# Mutations in an antibody Fv directed at a phage head closure protein

Target, the phage head closure protein of Staphylococcus pettenkoferi: MAYHFNNRIEILDIIESDGPEAGMSYEKVVAKPWADIKTLKGSEYIQSDLEVNEEPIRFIIRYRKGITTQQTVRYDGKRYNIKSVANDNGRNHTLTLFATTSE

Starting Fv, numbered sequentially along each chain: VH: QVQLQQPGAELVQPGTSVRLSCKASGYTFTKHDMHWVKQRPGQGLEWIGEIVPLNGKTNYNEKFKTKATLTVDKSSSTAYMQLSSLTSEDSAVYYCTRDSNSSPAGLYWGQGTLVTVSA VL: DIQMTQSPASLSASVGETVTITCRASGNIYDDFAWYQQKQGKSPQLLVYNADELADGVPSRFSGSESGTQYSLKINSLQPEDFGSYYCQHYDPDPWTFGSGTKLELK

In silico complex, binder last:
Amino acid sequence: MAYHFNNRIEILDIIESDGPEAGMSYEKVVAKPWADIKTLKGSEYIQSDLEVNEEPIRFIIRYRKGITTQQTVRYDGKRYNIKSVANDNGRNHTLTLFATTSE
Amino acid sequence: QVQLQQPGAELVQPGTSVRLSCKASGYTFTKHDMHWVKQRPGQGLEWIGEIVPLNGKTNYNEKFKTKATLTVDKSSSTAYMQLSSLTSEDSAVYYCTRDSNSSPAGLYWGQGTLVTVSA
Amino acid sequence: DIQMTQSPASLSASVGETVTITCRASGNIYDDFAWYQQKQGKSPQLLVYNADELADGVPSRFSGSESGTQYSLKINSLQPEDFGSYYCQHYDPDPWTFGSGTKLELK
Repeated sequence: MAYHFNNRIEILDIIESDGPEAGMSYEKVVAKPWADIKTLKGSEYIQSDLEVNEEPIRFIIRYRKGITTQQTVRYDGKRYNIKSVANDNGRNHTLTLFATTSE
Repeated sequence: QVQLQQPGAELVQPGTSVRLSCKASGYTFTKHDMHWVKQRPGQGLEWIGEIVPLNGKTNYNEKFKTKATLTVDKSSSTAYMQLSSLTSEDSAVYYCTRDSNSSPAGLYWGQGTLVTVSA
Repeated sequence: DIQMTQSPASLSASVGETVTITCRASGNIYDDFAWYQQKQGKSPQLLVYNADELADGVPSRFSGSESGTQYSLKINSLQPEDFGSYYCQHYDPDPWTFGSGTKLELK
């Protein structure tokens, strides 16, 4: 059960244009937490409702407010869309970010 | 080279309004947030708020929500802050600052505009 | 709102000494934390972000660290250009707040 928070990840907000400039956007780094990184098990993959061509991953970070499924994780040059956020039984110790990439 | 140009000083009368400018160069203006910070002489720094140039959205410190209005002009790469109903409490240096690529912290700062509110 | 309690308010030291400045956050700020230097008549300059990462071009004699909600800036072997004011800042949650500052003066 021990986690090793030794990978730095970036949490990105996606900032989008409002109005006629639809499609213009940029990424804003809002946090750079330390994470433990795990691949999903087969059972977790089935439960995640993933598309066939998506590669799943878990990022485990220390608890913090403000992490949502509208955000993206950037790690090792790849972007992962956050699909769900699990709080450790509401104890506010860790968050598990279930994320996917097709990159 | 990233630069944030601010006028050096503004002398204004109580009860009036002033609009401070922050002209950005050396980067894509619409791809970074702009923050505004107040510093009274010999005192610390206060965050006024931020604006997202790409879409004009603002986020204000509640203390300044009725005092300051943040806007941008994308065509001139310029951020503005209007201060209303000026009092002596508004006499301060006002900075604009832009985030870094690696955190929200203020990496680039303007030189500051000294606003003096006097009778 | 998070309050940043910075200490000491002023500090006298000689060139070559090592000093430490601290800030305590009134709640969890998740290491979303920065240190700034401000010299007389100049704008602030970023020294440290994310609690312990040096900004580009900042000398390695500066270091940031954290323990719980306490954040420290250490300056090893002070140089003449290090005298001035230092401010801490958190940038999560909103609103962002700064410490009251530490004036570092030549003894």

All structures and binding outcomes described here are computed predictions, and none has been measured experimentally.

## Heavy-chain Thr30Val and Asn101Trp

Heavy-chain Thr30Val with Asn101Trp is a large loss for predicted binding. In the starting design, Thr30 in CDR-H1 only grazes target Tyr26, and Asn101 in CDR-H3 only grazes target Val29. The mutant cannot be placed reliably on the target. Such marginal contacts do not explain the loss, although the bulk of tryptophan may be hard to accommodate. The starting design remains the current lead.

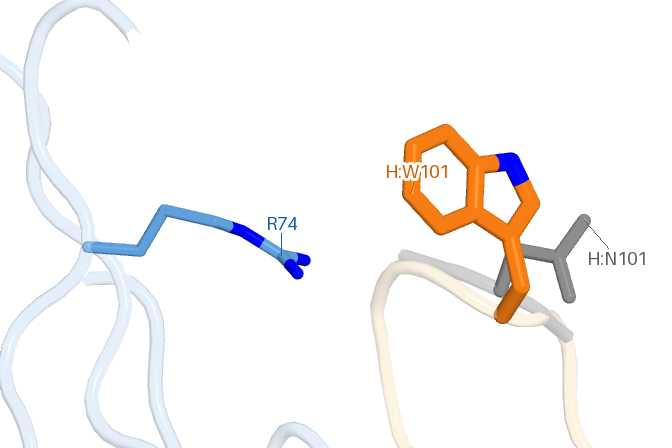
Heavy-chain Asn101Trp is shown with target Arg74, with the old side chain in gray, the new one in orange and the target in blue. Throughout, dashed lines are the polar contacts of just the one model drawn; the discussion ignores those that don't recur across predictions.

## Light-chain Tyr30Gln and Pro95Ser

For the light-chain Tyr30Gln and Pro95Ser design, the predicted strength of binding grows. Tyr30 in CDR-L1 rests against target Arg64. Glutamine keeps that contact and adds a hydrogen bond to the backbone of target Tyr63, although light-chain Asp92 loses its salt bridge to target Arg64. Position 95 in CDR-L3 makes no lasting contact as either residue, so the new hydrogen bond is a plausible but unproven cause. Both mutations are carried forward.

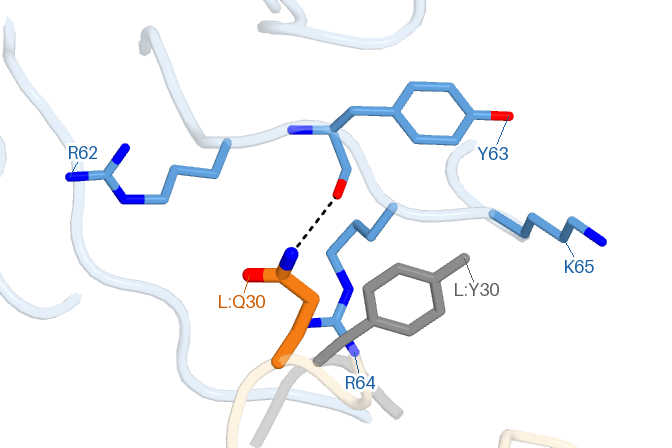
Light-chain Tyr30Gln is shown with target Arg62, Tyr63, Arg64 and Lys65.

## Heavy-chain Pro104Trp

Judged against the current lead, heavy-chain Pro104Trp confers greatly diminished predicted binding. Pro104 in CDR-H3 lies against target Val30, whereas the tryptophan design has no dependable binding geometry. A compact, rigid ring probably suits this hydrophobic contact, and an indole may crowd it or reshape the loop. Proline is retained.

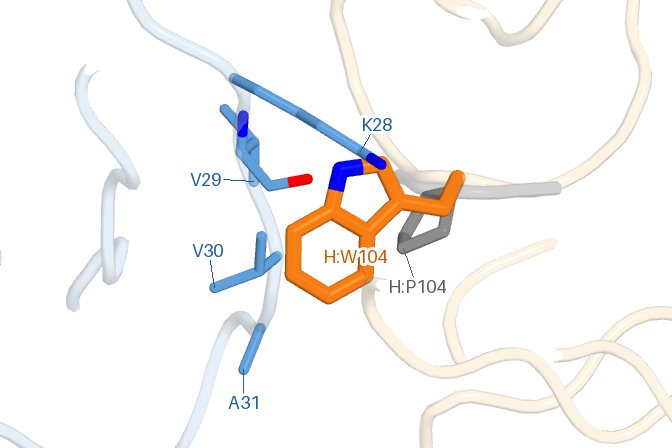
Heavy-chain Pro104Trp is superimposed on the earlier design's pose, beside target Lys28, Val29, Val30 and Ala31.

## Heavy-chain Lys31Arg and Leu54Glu

The design carrying heavy-chain Lys31Arg and Leu54Glu is expected to be a far worse binder. Lys31 in CDR-H1 contacts target Tyr26, while Leu54 in CDR-H2 nestles among target Ile15, Glu16, Ser17, Met24 and Tyr26. No convincing complex emerges after mutation. A carboxylate seems ill suited to this partly hydrophobic, partly acidic patch, though the arginine may also contribute. Neither mutation is kept.

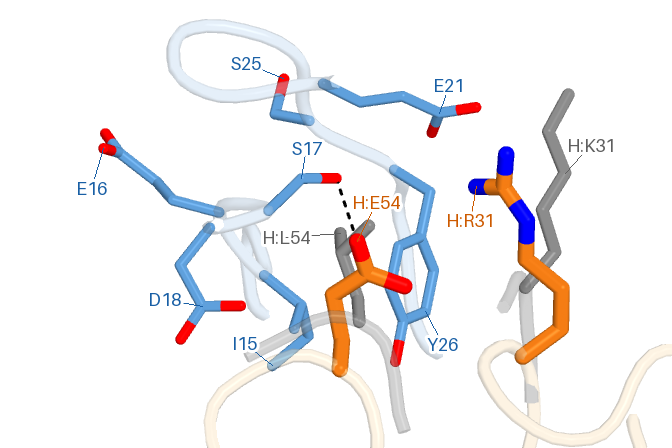
Heavy-chain Leu54Glu and Lys31Arg appear with target residues including Ile15, Glu16, Ser17 and Tyr26.

## Heavy-chain Asp33Val

Heavy-chain Asp33Val is a gain for predicted binding. Asp33 in CDR-H1 forms a hydrogen bond to target Tyr26 and both packs and forms a salt bridge with target Lys28. Valine preserves only the packing, while heavy-chain Lys74 in the framework gains a salt bridge to target Glu21. Removing water from the aspartate may cost more than its polar bonds repay, whereas valine can rest on the lysine's hydrocarbon stem. This design becomes the current lead.

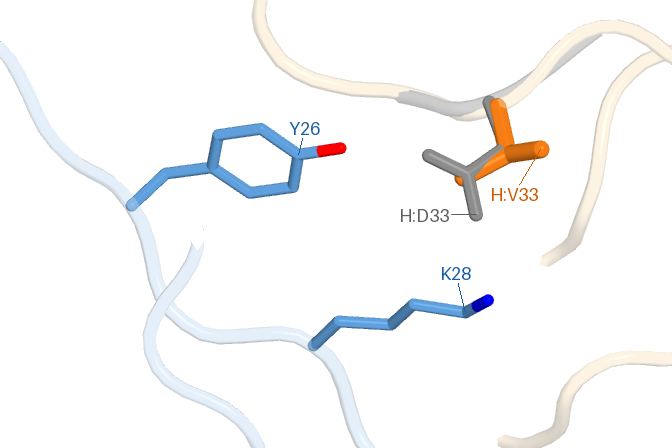
Heavy-chain Asp33Val is shown with target Tyr26 and Lys28.

## Heavy-chain His32Ile and Asn55Met

With heavy-chain His32Ile and Asn55Met, the computed strength of binding shrinks sharply. His32 in CDR-H1 scarcely reaches target Tyr26, but Asn55 in CDR-H2 hydrogen-bonds to the backbone of target Glu16 and contacts target Ser17. The mutant's position on the target is uncertain. Methionine cannot reproduce an amide's hydrogen bonding, and isoleucine might disturb CDR-H1, so either could be responsible. The current lead stands.

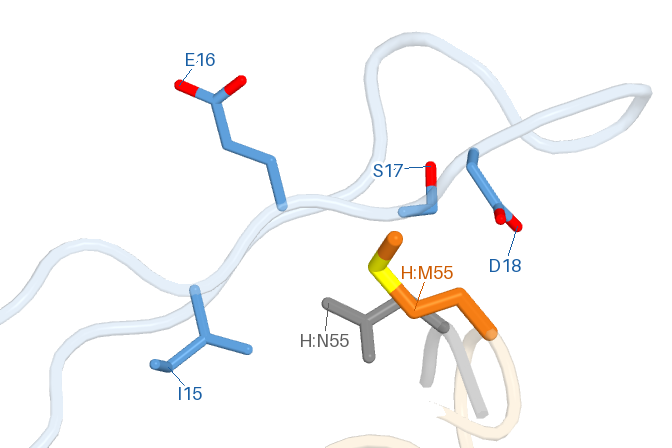
Heavy-chain Asn55Met is overlaid on the earlier design's pose, with target Ile15, Glu16, Ser17 and Asp18.

## Light-chain Asp32Leu and Ala51Leu

Relative to the current lead, light-chain Asp32Leu with Ala51Leu confers improved predicted binding. Position 32 in CDR-L1 exchanges a salt bridge with target Arg64 for packing against target Ala31 and Arg64. Position 51 in CDR-L2 has no persistent contact before or after.

Nearby, light-chain Asp31 gains packing with target Lys32 and a hydrogen bond to its backbone. Light-chain Gln30 shifts its packing from target Arg64 to Arg62, and light-chain Glu53 loses its salt bridge to target Arg8. Leu32 may seat CDR-L1 more snugly, although its effect is not isolated. Both mutations enter the current lead.

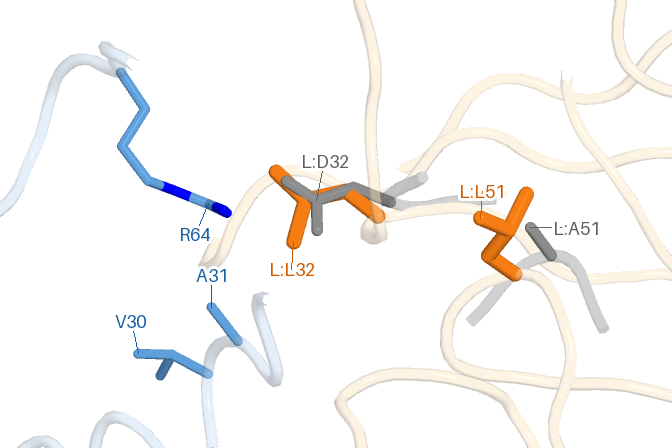
Light-chain Asp32Leu and Ala51Leu appear with target Val30, Ala31 and Arg64.

## Heavy-chain Asn101Gln

Heavy-chain Asn101Gln is predicted to be a roughly neutral change. Both amides merely brush target Val29, so the additional methylene appears to find nothing new at this edge of the interface. Asparagine is retained.

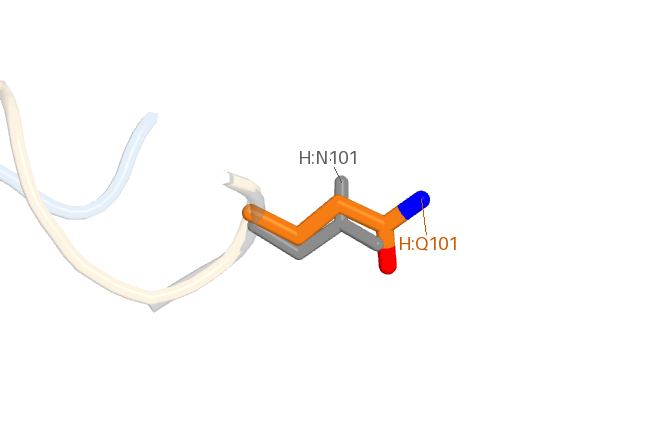
Heavy-chain Asn101Gln is shown with no target residue near enough to draw.

## Light-chain Asp31Leu

Light-chain Asp31Leu is a large loss for modelled binding. Asp31 in CDR-L1 hydrogen-bonds to the backbone of target Lys32, lies against target Lys32 and Pro33, and forms a salt bridge with target Arg64. With leucine, no reliable complex is obtained. Unlike its neighbour at position 32, this residue seems to need its polar interactions. The mutation is set aside.

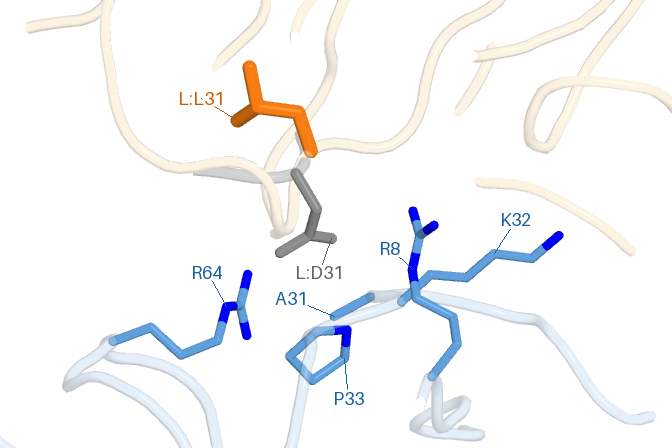
Light-chain Asp31Leu is shown with target Arg8, Ala31, Lys32, Pro33 and Arg64.

## Heavy-chain Val52Ile and light-chain Leu32Asp

For heavy-chain Val52Ile combined with light-chain Leu32Asp, the predicted strength of binding declines. Val52 in CDR-H2 skims target Ile15 and Tyr26, and isoleucine makes firmer contact with Ile15. Light-chain Asp32 recovers the salt bridge to target Arg64 but gives up leucine's packing.

Light-chain Asp31 also loses its hold on target Lys32 and Pro33, while gaining a salt bridge to target Arg62, and light-chain Glu53 pairs with target Arg8 again. This suggests that close CDR-L1 packing matters more than extra charge pairs, though isoleucine may share the cost. Neither mutation is kept.

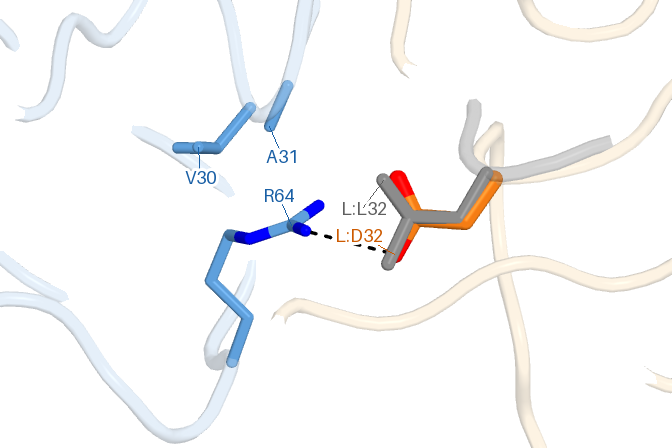
Light-chain Leu32Asp is shown with target Val30, Ala31 and Arg64.

## Heavy-chain Ser102Tyr and light-chain Leu32Phe

Compared with the current lead, heavy-chain Ser102Tyr with light-chain Leu32Phe confers much weaker predicted binding. Ser102 in CDR-H3 grazes target Val29, and tyrosine adds only a glancing contact with target Lys32. Light-chain Phe32 lies against target Val30, Ala31 and Lys32, where leucine meets Ala31 and Arg64.

Packing is also lost between heavy-chain Pro104 and target Val30, light-chain Gln30 and target Arg62, and light-chain Asp31 and target Pro33. One or both aromatic rings may prop the surfaces apart. The current lead is unchanged.

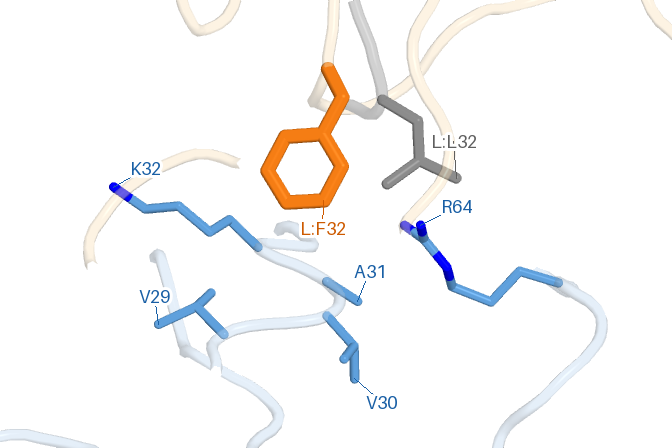
Light-chain Leu32Phe appears with target Val29, Val30, Ala31, Lys32 and Arg64.

## Light-chain Asn50Gln

Light-chain Asn50Gln is expected to give a worse binder. Either residue in CDR-L2 contacts target Lys32 and hydrogen-bonds through its own backbone to target Arg8. However, light-chain Asp31 loses packing with target Pro33, and light-chain Glu53 loses packing with target Lys32 while gaining a salt bridge to target Arg8. The longer side chain may displace its neighbours, and asparagine is kept.

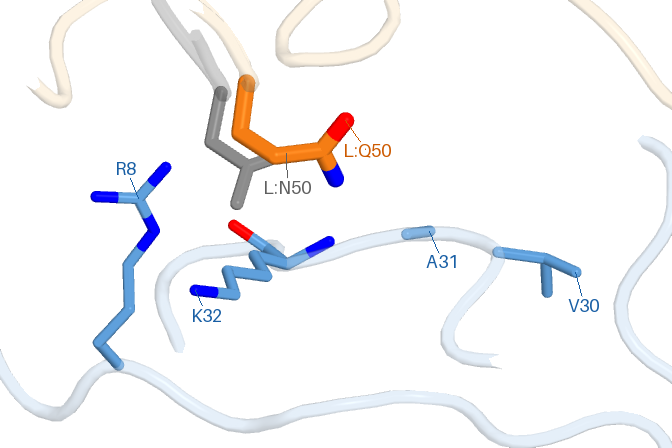
Light-chain Asn50Gln is shown with target Arg8, Val30, Ala31 and Lys32.

## Heavy-chain Leu54Lys

Heavy-chain Leu54Lys is a severe loss for predicted binding. Leucine covers the patch around target Ile15, Met24 and Tyr26, whereas the lysine design cannot be positioned with confidence. Together with the earlier glutamate design, this suggests that the patch disfavors a long charged side chain of either sign. Leucine stays.

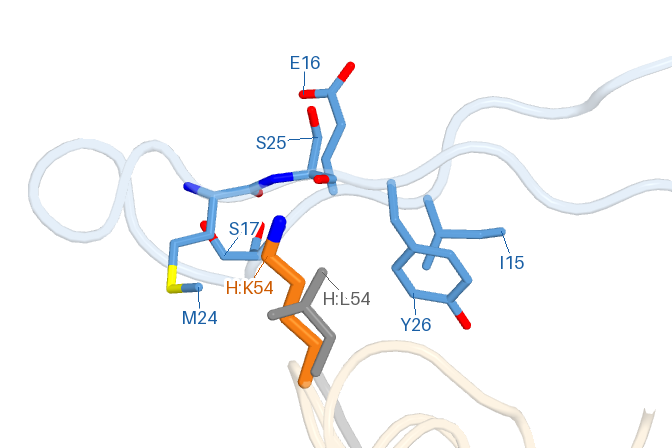
Heavy-chain Leu54Lys is superimposed on the earlier design's pose, with target residues including Ile15, Met24 and Tyr26.

## Light-chain Pro93Val

For light-chain Pro93Val, the predicted strength of binding persists at about the same level. Pro93 in CDR-L3 hardly reaches target Lys28, and valine makes no sustained contact, consistent with a peripheral position. The mutation is not carried forward.

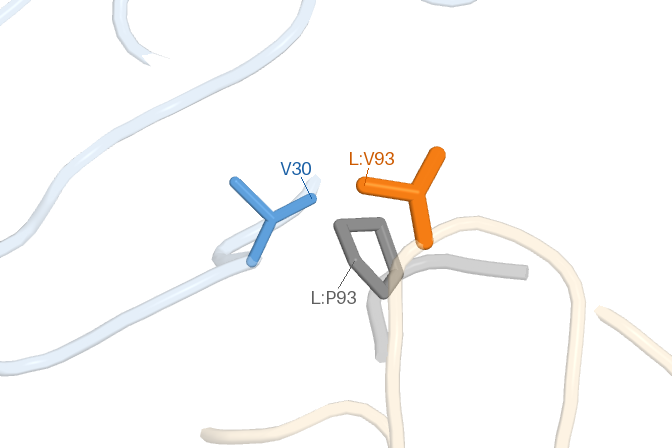
Light-chain Pro93Val is shown with target Val30.

## Heavy-chain Asp99Trp and light-chain Asp31Tyr

Judged against the current lead, heavy-chain Asp99Trp with light-chain Asp31Tyr confers greatly diminished computed binding. Asp99 in CDR-H3 only brushes target Lys28, while light-chain Asp31 engages target Lys32, Pro33 and Arg64. The mutant has no well-defined placement. Losing the light-chain carboxylate would fit the Asp31Leu result, but tryptophan could also distort CDR-H3. Both aspartates are retained.

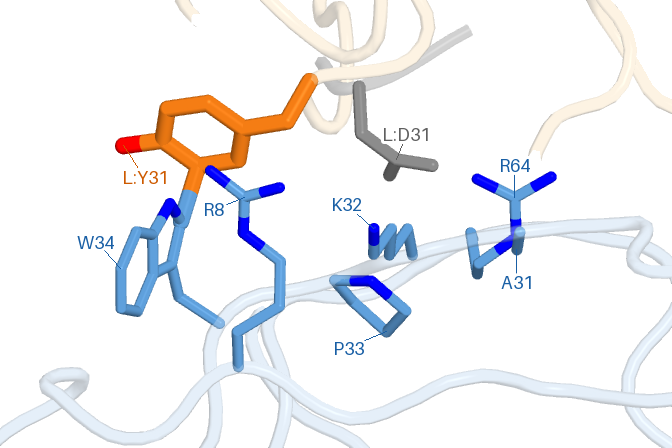
Light-chain Asp31Tyr appears with target residues including Lys32, Pro33, Trp34 and Arg64.

## Heavy-chain Leu54Ala and light-chain Asn50Ser

Heavy-chain Leu54Ala with light-chain Asn50Ser is modelled as an approximately neutral change. Of leucine's broad packing, alanine keeps only that with target Ser17, but its backbone hydrogen-bonds to the backbone of target Asp18. Heavy-chain Lys74 gains a salt bridge to the same aspartate. Light-chain Ser50 preserves asparagine's contacts, and light-chain Glu53 regains its bridge to target Arg8.

Against this, heavy-chain Asn55 loses packing with target Ser17, as does light-chain Asp31 with target Pro33. The new polar bonds may offset the lost packing, so a large hydrophobic residue at heavy-chain position 54 does not appear essential. The current lead stands.

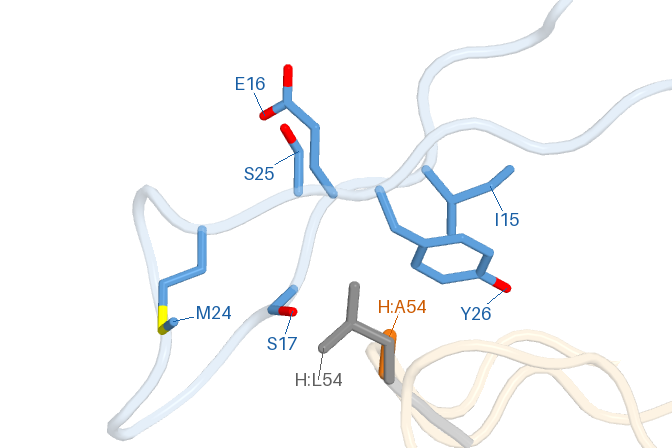
Heavy-chain Leu54Ala is shown with target residues including Ile15, Ser17, Met24 and Tyr26.

## Heavy-chain Ser102Asn

Heavy-chain Ser102Asn is predicted to be essentially binding-neutral. Serine skims target Val29, and asparagine also brushes target Glu10 without forming a definite interaction. Either small polar residue seems acceptable, and serine is kept.

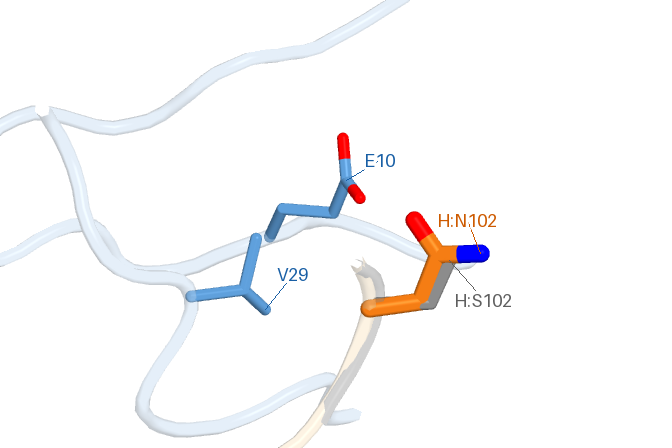
Heavy-chain Ser102Asn appears with target Glu10 and Val29.

## Light-chain Gln30Tyr

For light-chain Gln30Tyr, the predicted strength of binding shrinks. Glutamine lies against target Arg62 and hydrogen-bonds to target Arg64 and the backbone of target Tyr63. Tyrosine contacts target Pro33 and Arg62 but forms neither bond. Gains elsewhere, a hydrogen bond from light-chain Asp52 to target Trp34 and a salt bridge from light-chain Glu53 to target Arg8, do not compensate. This reversion isolates the benefit of glutamine, probably due to its hydrogen bonds, and Gln30 is retained.

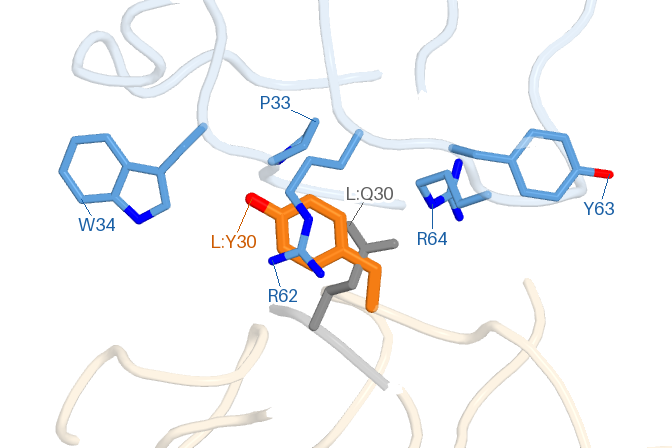
Light-chain Gln30Tyr is shown with target Pro33, Trp34, Arg62, Tyr63 and Arg64.

## The combined mutations

The best design overall carries heavy-chain Asp33Val and light-chain Tyr30Gln, Asp32Leu, Ala51Leu and Pro95Ser. It is predicted to bind far better than the starting Fv, and its interface is modelled with confidence.

Final sequence: VH: QVQLQQPGAELVQPGTSVRLSCKASGYTFTKHVMHWVKQRPGQGLEWIGEIVPLNGKTNYNEKFKTKATLTVDKSSSTAYMQLSSLTSEDSAVYYCTRDSNSSPAGLYWGQGTLVTVSA VL: DIQMTQSPASLSASVGETVTITCRASGNIQDLFAWYQQKQGKSPQLLVYNLDELADGVPSRFSGSESGTQYSLKINSLQPEDFGSYYCQHYDPDSWTFGSGTKLELK

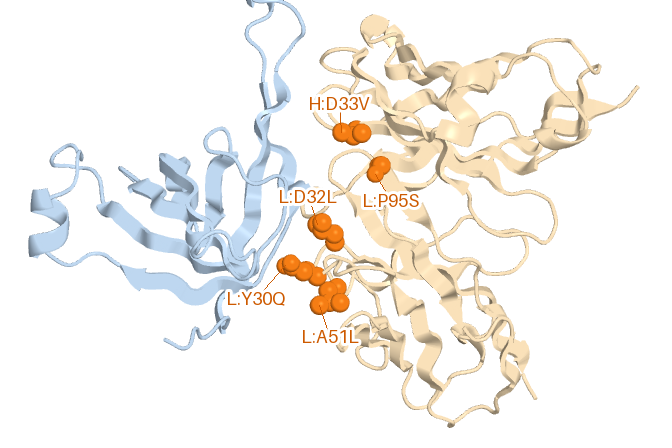
The final complex is shown with the target in pale blue, the binder in pale orange and the side chains that differ from the start as orange spheres.

In the light chain, the predictions favor a CDR-L1 that fits closely against target Ala31 to Pro33 and Arg62 to Arg64. This means a hydrogen-bonding glutamine at position 30, aspartate at 31 and, on the evidence of paired mutations, leucine at 32. In CDR-L2 they favor a short polar residue at position 50, while light-chain Asp52, Glu53 and framework Glu66 complement target Arg8, Lys32 and Arg62, respectively.

In the heavy chain, they favor valine at position 33 against target Lys28, compact proline at 104 against target Val30, and an uncharged residue at 54, where leucine covers target Ile15, Met24 and Tyr26. Heavy-chain Lys31 on target Tyr26 and heavy-chain Asn55 at the backbone of target Glu16 complete the interface, although neither is tested alone.

The predictions disfavor charge at heavy-chain position 54, hydrophobic replacement of light-chain Asp31 and a longer amide at light-chain position 50. Every design that introduces an aromatic ring into CDR-H3 or CDR-L1 also fares worse. Although the light chain faces a basic surface, additional salt bridges are an unreliable guide, and the predictions more often favor snug packing combined with hydrogen bonds to the target's backbone.